Interviewer: The target is a Roadblock/LAMTOR2 domain-containing protein from unclassified Deltaproteobacteria.

Target sequence: MDQETLRQVHNILHSIVRQGMGRVGFMLNQNGRLIAHVGSSPSFHPQARFSEMTEGEEGENVYMSGIEDRYIVGVVFGELVTMETVRDAVEAARPQLTQVLSPYLPR

Starting nanobody, numbered sequentially along the chain: QVQLVESGGGLVQAEGSLRLSCLVSGDVYGYIFLGWYRQAPGKQREFVARISFGGVTEYADSVRGRFTISKDNSKKTLYLQMGSLQPEDTAVYYCRLSNFRSYWGQGTQVTVSS

Co-folded model of the target and the binder:
Amino acid sequence: MDQETLRQVHNILHSIVRQGMGRVGFMLNQNGRLIAHVGSSPSFHPQARFSEMTEGEEGENVYMSGIEDRYIVGVVFGELVTMETVRDAVEAARPQLTQVLSPYLPR
Amino acid sequence: QVQLVESGGGLVQAEGSLRLSCLVSGDVYGYIFLGWYRQAPGKQREFVARISFGGVTEYADSVRGRFTISKDNSKKTLYLQMGSLQPEDTAVYYCRLSNFRSYWGQGTQVTVSS
């Protein structure tokens, strides 16, 4: 994935985290490998294989949503934030994410 | 709130075949992997196969070429097609969903007679 696309993805992840009141915004590819992330939390280990990530710490939750079976966008958030708030932030950003990722999506 | 229910286990002769199913239900807000693990009596639970949300598969060396993992997202179901079964495949087979948390089914017994 080229550097301009990654920069745009990082910017969108920052927006999602702010709007959703999250701690971490991240994106995985279809193999479950981390492509990009913003923020930090005790449960999020960007160097680990995602399938081997530690289970979330008490007081942290995760929301994940697929983008055309090619990518996962995800948000780690604290217990005072509702799942609906995070979901709404992700859905609001979905059109922009899809447009930025369009060269890498199936057609 | 997430439930995984395995089915399709049973007794089969060596060289036989079985198809396991795992129905996923409850408050599932995405997953990274769905997978199968197994545990024989007196042994540690071991990885068998997994499939990513995007359809990328991985297999343990001991089952590669004999087992096929697949999924049907519309039915929320994970499958394991097991062929060329041998007595050493005898185990309880568990379904797993991974998404920062791990969720496990109760298991289904597979017994392969010689």

Designer: Every structure and outcome here comes from a prediction model, with no binding measured.

Interviewer: Does the nanobody attach better after Tyr31→Leu/Arg101→Thr?

Designer: No, it is predicted to attach less well, so the starting design remains the baseline. Binder Tyr31 in CDR1 only grazes target Met64 and Ile72, while Arg101 in CDR3 hydrogen-bonds to the backbone of target Glu60. The mutant has no reliable pose, and either substitution could be responsible.

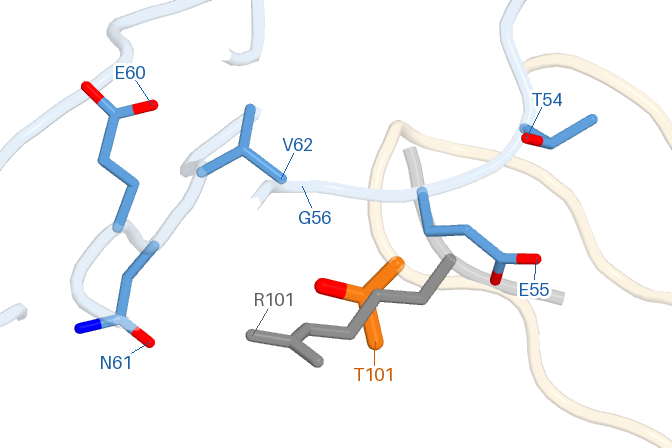
Arg101→Thr near target Glu60 and Asn61, with the old side chain gray, the new one orange and target residues blue. Here and below, any dashes link polar atoms that lie close in one sampled model; some don't hold up in repeat predictions, and the text doesn't count them.

Interviewer: How would Tyr29→Arg change the interaction?

Designer: It would strengthen it in the prediction, and this becomes the baseline. Tyr29 in CDR1 lies against target Tyr63 and Met83, with a backbone hydrogen bond to Met64. Arginine lies against target Tyr63 and Ser65, and its backbone pairs with Gly66 instead. Binder Asp27 gains a salt bridge to target Arg87, and binder Gly54 a backbone bond to target Gln30. These may outweigh placing the new positive charge near Arg87.

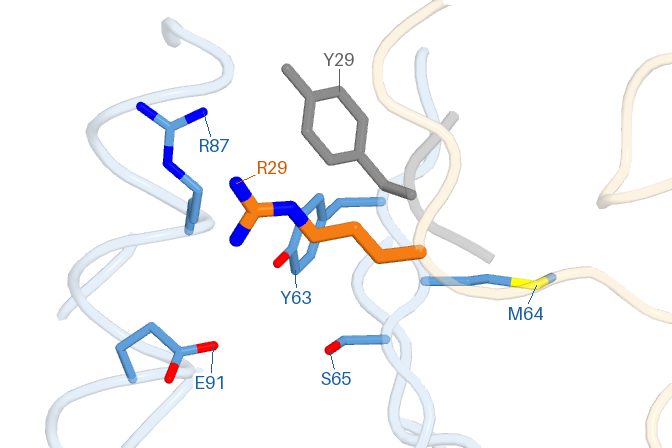
Tyr29→Arg near target Tyr63, Ser65 and Arg87, with the old binder laid onto the new pose.

Interviewer: Will the target be bound less tightly after Ile32→Leu/Phe100→Leu?

Designer: No, more tightly, the model predicts, and both are carried forward. Either residue at binder position 32 touches target Phe50 and Met64. Phe100 in CDR3 reaches a largely hydrophobic patch including target Phe26, Phe44, Met53, Val62 and Val76; leucine keeps just Val62 and the backbone bond to target Gly56. The contacts don't explain the gain, and neither substitution can be credited alone.

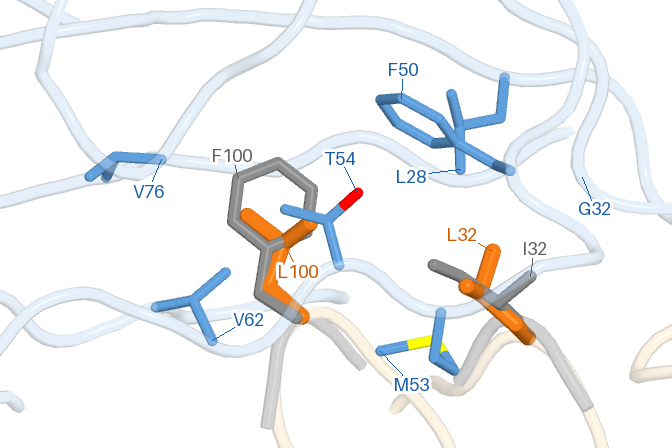
Phe100→Leu and Ile32→Leu near target Phe50, Met53 and Val62.

Interviewer: Does Leu32→Val make the binder attach better?

Designer: No, predicted attachment is far weaker, so leucine stays. Valine still touches target Phe50 and Met64, and adds Leu28. However, binder Asp27 loses its salt bridge to target Arg87, and binder Arg29 loses its hold on target Ser65 and Gly66. Being shorter than leucine or isoleucine, valine may make CDR1 settle differently, at the expense of its neighbours.

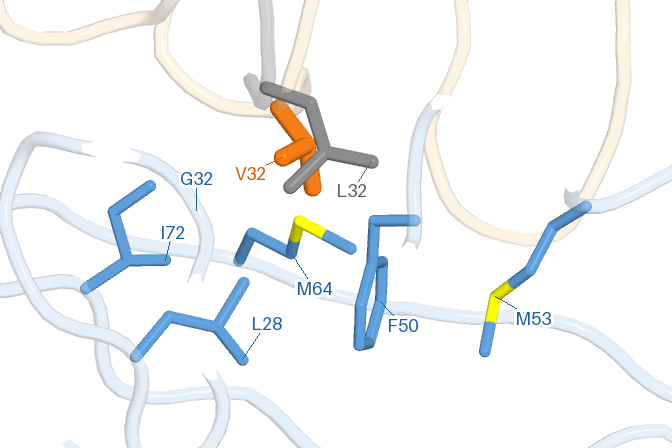
Leu32→Val near target Leu28, Phe50 and Met64.

Interviewer: What would Asn99→Tyr do to the interaction?

Designer: It would greatly weaken it, by the prediction, and the baseline stands. Asn99 in CDR3 rests against target Met64, whereas the tyrosine mutant cannot be placed with confidence. The ring may be too bulky for that space, though this is only an inference.

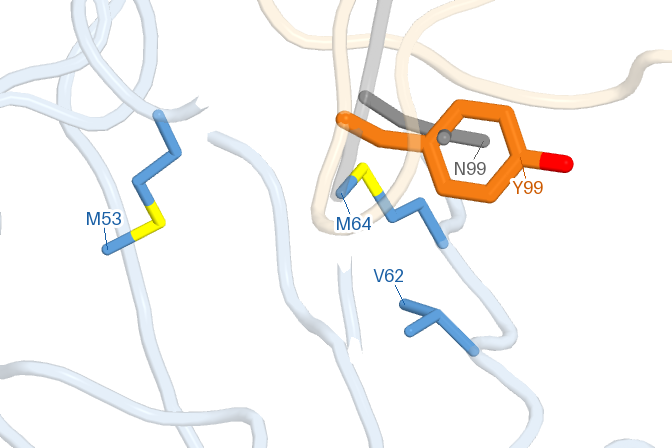
Asn99→Tyr near target Met53, Val62 and Met64.

Interviewer: Is the target held less tightly after Leu100→Lys?

Designer: Yes, far less tightly in the model, so Leu100 is kept. Leucine sits against target Val62 while its backbone bonds to Gly56; with lysine, no dependable complex emerges. A site that accommodates phenylalanine and leucine probably offers too little compensation for taking a charged group out of water.

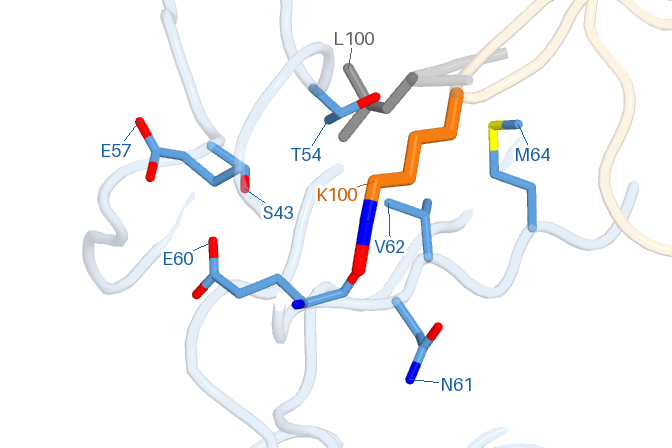
Leu100→Lys near target Glu60, Val62 and Met64.

Interviewer: Is attachment better with Ser98→Val?

Designer: No, it is predicted to be about as before, and the baseline keeps serine. Ser98 in CDR3 has no consistent contact with the target. Valine reaches target Thr54, but that added touch on a loop apparently contributes little.

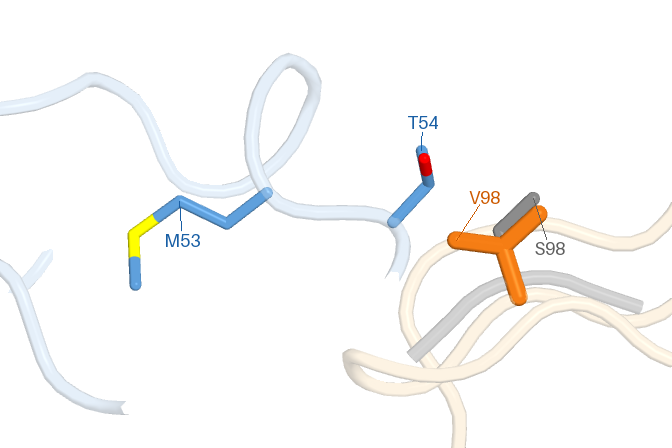
Ser98→Val near target Met53 and Thr54.

Interviewer: How would Arg29→Asn/Ser52→Ala affect the interaction?

Designer: It would be much weaker, according to the model, so neither is adopted. Arg29 touches target Ser65 and Arg87 and pairs with the Gly66 backbone; asparagine returns to target Tyr63, Met83 and the Met64 backbone. In CDR2, Ser52 hydrogen-bonds to target Asn31, while alanine has no hydroxyl and merely brushes Gln30. Losing that bond could matter, but the two effects can't be separated.

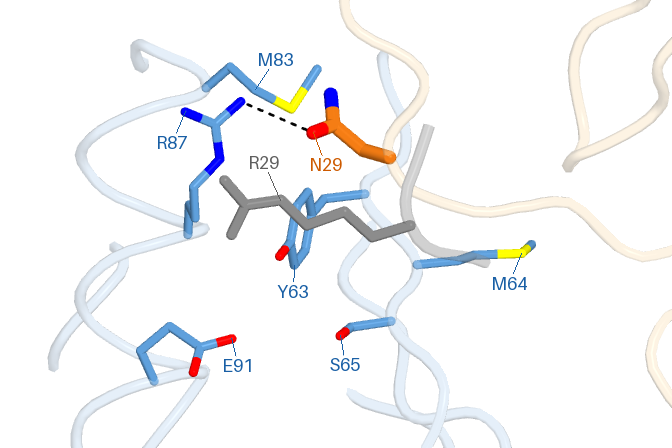
Arg29→Asn near target Tyr63, Ser65 and Arg87.

Interviewer: Will Asp27→Thr loosen the hold on the target?

Designer: Yes, the predicted hold is far looser, and aspartate stays. Asp27 in CDR1 forms the salt bridge with Arg87 on a target helix. Threonine is neutral and cannot replace that charge pairing, and the mutant's placement becomes uncertain. As a lone substitution, it suggests the bridge is an important anchor.

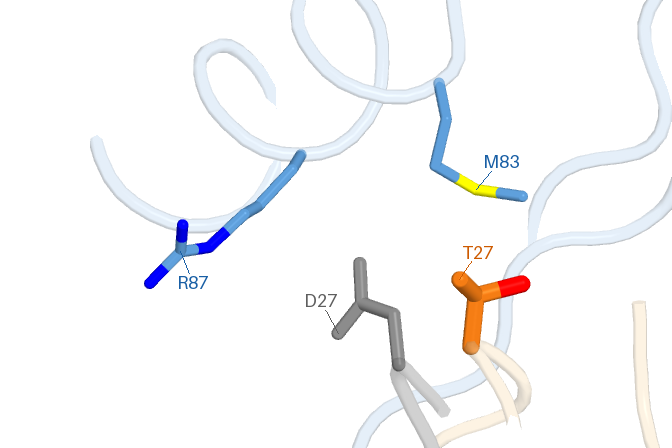
Asp27→Thr near target Met83 and Arg87.

Interviewer: Does the binder attach better with Gly30→Ser/Asn99→Met/Leu100→Asn?

Designer: No, it is expected to attach far less well, leaving the baseline unchanged. Binder Gly30 makes a backbone bond to target Met64, Asn99 lies against that same methionine, and Leu100 engages target Val62 and Gly56. With all three replaced, the model finds no convincing pose, and this mutant alone can't apportion the loss.

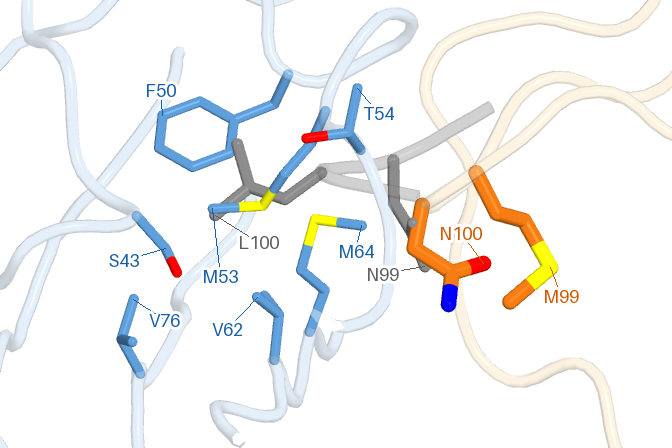
Leu100→Asn and Asn99→Met near target Met53, Val62 and Met64.

Interviewer: And how would Leu100→Asn on its own change things?

Designer: It would sharply weaken predicted binding, so leucine stays. Asparagine still touches target Val62, but the backbone bond to Gly56 disappears, as do the hydrogen bonds from binder Ser52 to target Asn31 and binder Arg101 to target Glu60. This substitution is enough for a large loss without the other two. Asparagine is close to leucine in size, so, as with lysine, polarity seems the likely problem.

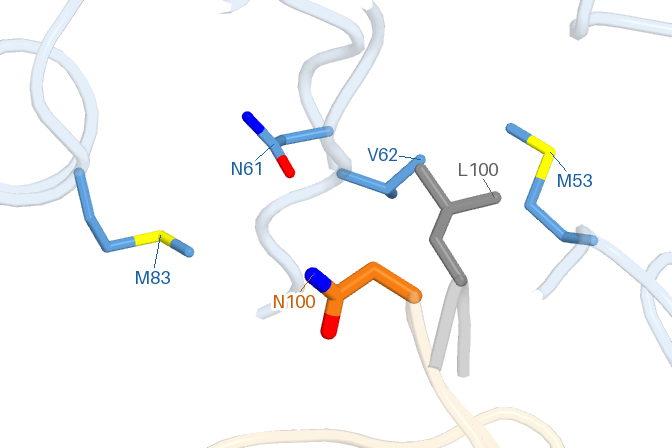
Leu100→Asn near target Met53 and Val62, with the old binder laid onto the new pose.

Interviewer: Is the target bound less tightly after Phe33→Tyr?

Designer: No, the prediction has it bound more tightly, and this mutant becomes the baseline. Both rings at this CDR1 position rest on target Ser51. Binder Arg50 gains a salt bridge to target Glu52, while binder Val56 loses contact with target Asn31. The added hydroxyl may suit this polar loop, although it shows no hydrogen bond of its own.

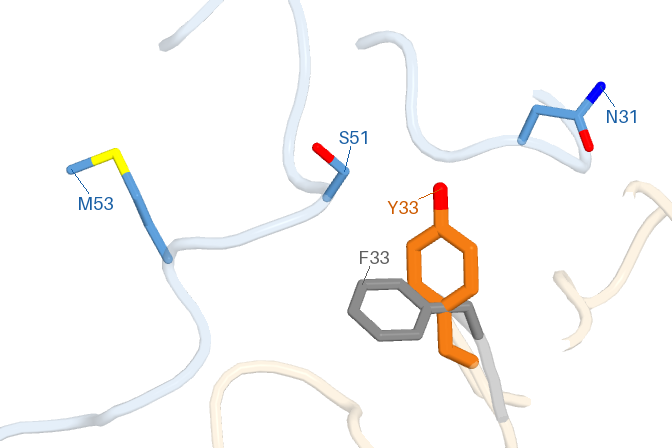
Phe33→Tyr near target Asn31, Ser51 and Met53.

Interviewer: Does Gly54→Ala/Asn99→Ala improve attachment?

Designer: No, computed attachment is far poorer, and neither is kept. Gly54 in CDR2 has a backbone bond to target Gln30, and Asn99 contacts target Met64; the mutant has no trustworthy pose. Alanine might restrict a backbone shape that glycine allows, or leave a gap at position 99, but either could account for the result.

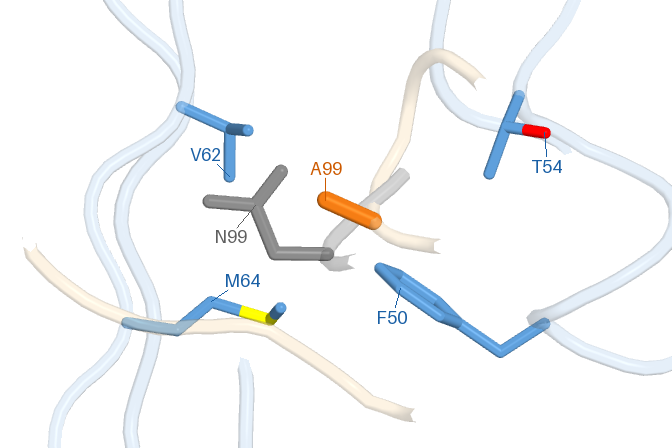
Asn99→Ala near target Val62 and Met64.

Interviewer: What effect would Arg29→Pro/Arg101→Lys have?

Designer: It would strengthen the modelled interaction, and both enter the baseline. By now Arg29 touches target Ser65, pairs with the Gly66 backbone and forms a salt bridge to Glu91, though it is near the positive Arg94. Proline trades all that for a backbone bond to target Met64, which binder Gly30 gives up. Lys101 preserves arginine's bond to the target Glu60 backbone.

Elsewhere, binder Leu32 gains target Asn31 and Gly32, and binder Asn99 gains target Val62, while the Arg50 salt bridge and a contact between binder Leu100 and target Phe26 go. Proline may stiffen CDR1 usefully, but its share of the gain is unknown.

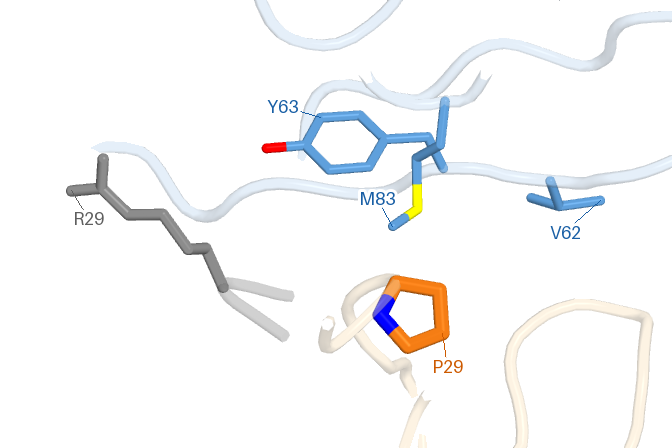
Arg29→Pro near target Val62, Tyr63 and Met83, with the old binder laid onto the new pose.

Interviewer: Will binding be looser after Val56→His/Lys101→Arg?

Designer: Yes, it is predicted to be looser, so the baseline holds. Val56 in CDR2 sits against target Asn31, which histidine hardly reaches, and binder Leu32 loses Asn31 too. Arginine at 101 hydrogen-bonds to target Asn61 in place of lysine's bond to the Glu60 backbone. Thinner packing around Asn31 is a plausible cause, but this pair doesn't establish that lysine beats arginine.

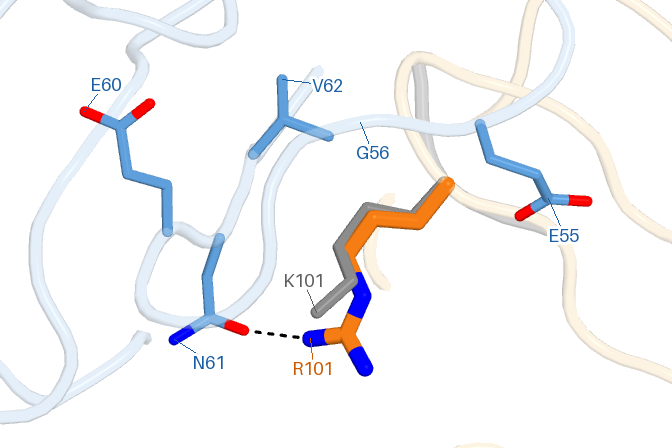
Lys101→Arg near target Glu60 and Asn61.

Interviewer: Does the nanobody attach better after Asn99→Asp?

Designer: No, far less well in the prediction, and asparagine stays. Asn99 now hydrogen-bonds to the backbone of target Val62 and nestles against Val62 and Met64. Aspartate has nearly the same shape, yet gives no credible pose. It lacks the amide hydrogen-bond donor and puts a charge beside hydrophobic residues. Together with the tyrosine mutant, this suggests the site needs both a small size and a neutral polar group.

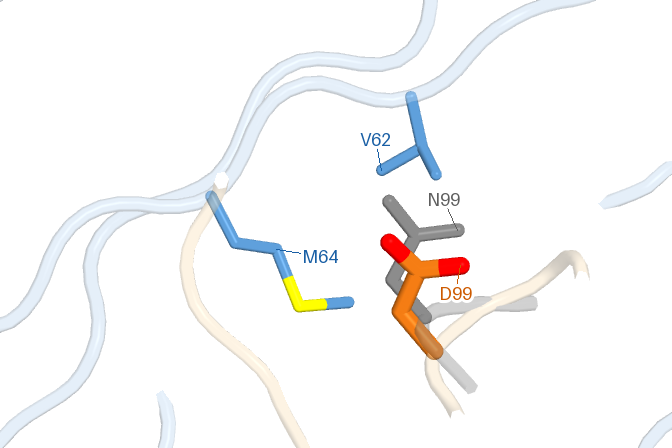
Asn99→Asp near target Val62 and Met64.

Interviewer: How would Phe53→Asn alter the interaction?

Designer: It would weaken it greatly, the model says, so phenylalanine is retained. Phe53 in CDR2 spreads across target Gln30, Gly66, Asp69 and Ile72. With asparagine, the binder's position is unresolved. A small polar side chain probably can't cover the surface that the broad ring buries.

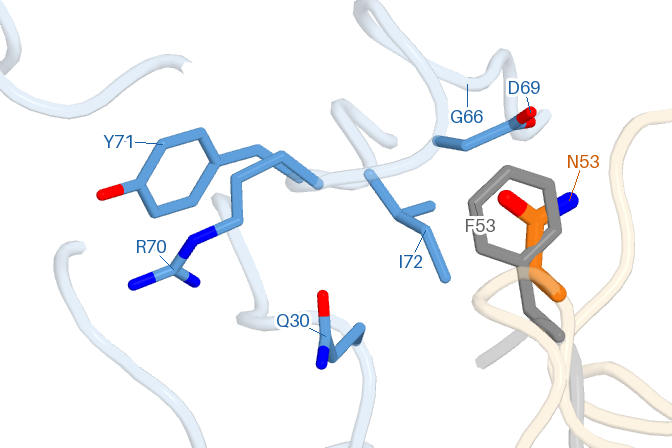
Phe53→Asn near target Gln30, Gly66, Asp69 and Ile72.

Interviewer: Will the target be bound less tightly after Arg50→Gln/Ser52→Thr/Ser102→Asn?

Designer: No, predicted binding is tighter, and all three are carried forward. Thr52 keeps serine's hydrogen bond to target Asn31 and, with its extra methyl group, also packs against it. The other contacts are glancing: binder position 50 shifts from target Ser51 to Glu52, and position 102 from target Thr54 to Glu55. Threonine offers the clearest explanation, though no mutant isolates it.

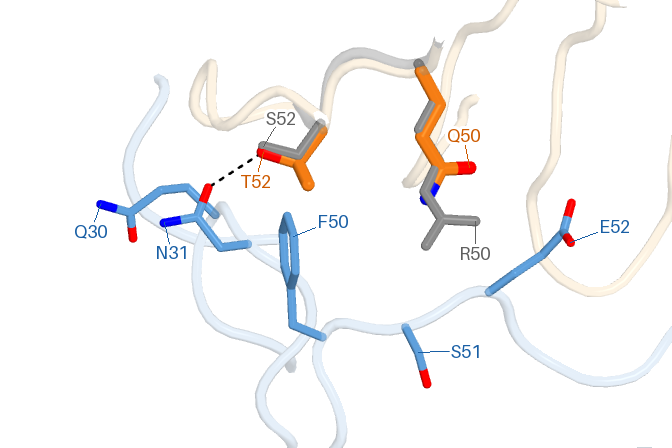
Ser52→Thr and Arg50→Gln near target Asn31, Ser51 and Glu52.

Interviewer: Which design is best overall?

Designer: That last mutant, which is predicted to bind far better than the start and has a confidently modelled interface. Relative to the start it carries Tyr29→Pro/Ile32→Leu/Phe33→Tyr/Arg50→Gln/Ser52→Thr/Phe100→Leu/Arg101→Lys/Ser102→Asn.

Final sequence: QVQLVESGGGLVQAEGSLRLSCLVSGDVPGYLYLGWYRQAPGKQREFVAQITFGGVTEYADSVRGRFTISKDNSKKTLYLQMGSLQPEDTAVYYCRLSNLKNYWGQGTQVTVSS

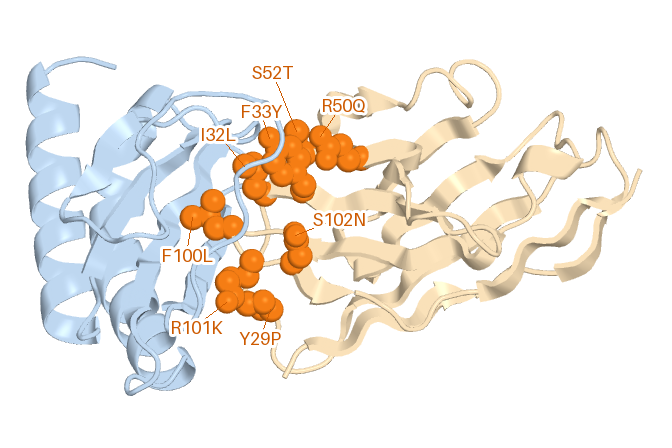
The whole final complex, with the target pale blue, the binder pale orange and the side chains that differ from the start as orange spheres.

Interviewer: What does this target want from a binder?

Designer: In CDR1, the predictions favor an acidic residue at 27 to pair with target Arg87, leucine rather than valine at 32, and tyrosine at 33 against target Ser51 and Glu52. Proline at 29 fits, with a backbone bond to target Met64, although that bond also appears in poorer designs.

In CDR2, they favor a broad hydrophobic ring at 53. The best design also has a small hydroxyl-bearing residue at 52 and valine at 56, both against target Asn31, and glycine at 54 bonding to target Gln30, though these were only varied in combination.

In CDR3, they favor a neutral amide at 99 and a hydrophobic residue at 100, both against target Val62, with lysine or arginine at 101 reaching the target Glu60 backbone. They disfavor bulk or negative charge at 99, polar or charged groups at 100, a small polar residue at 53 and losing the charge at 27. Simply adding a contact, as at 98, need not improve predicted binding.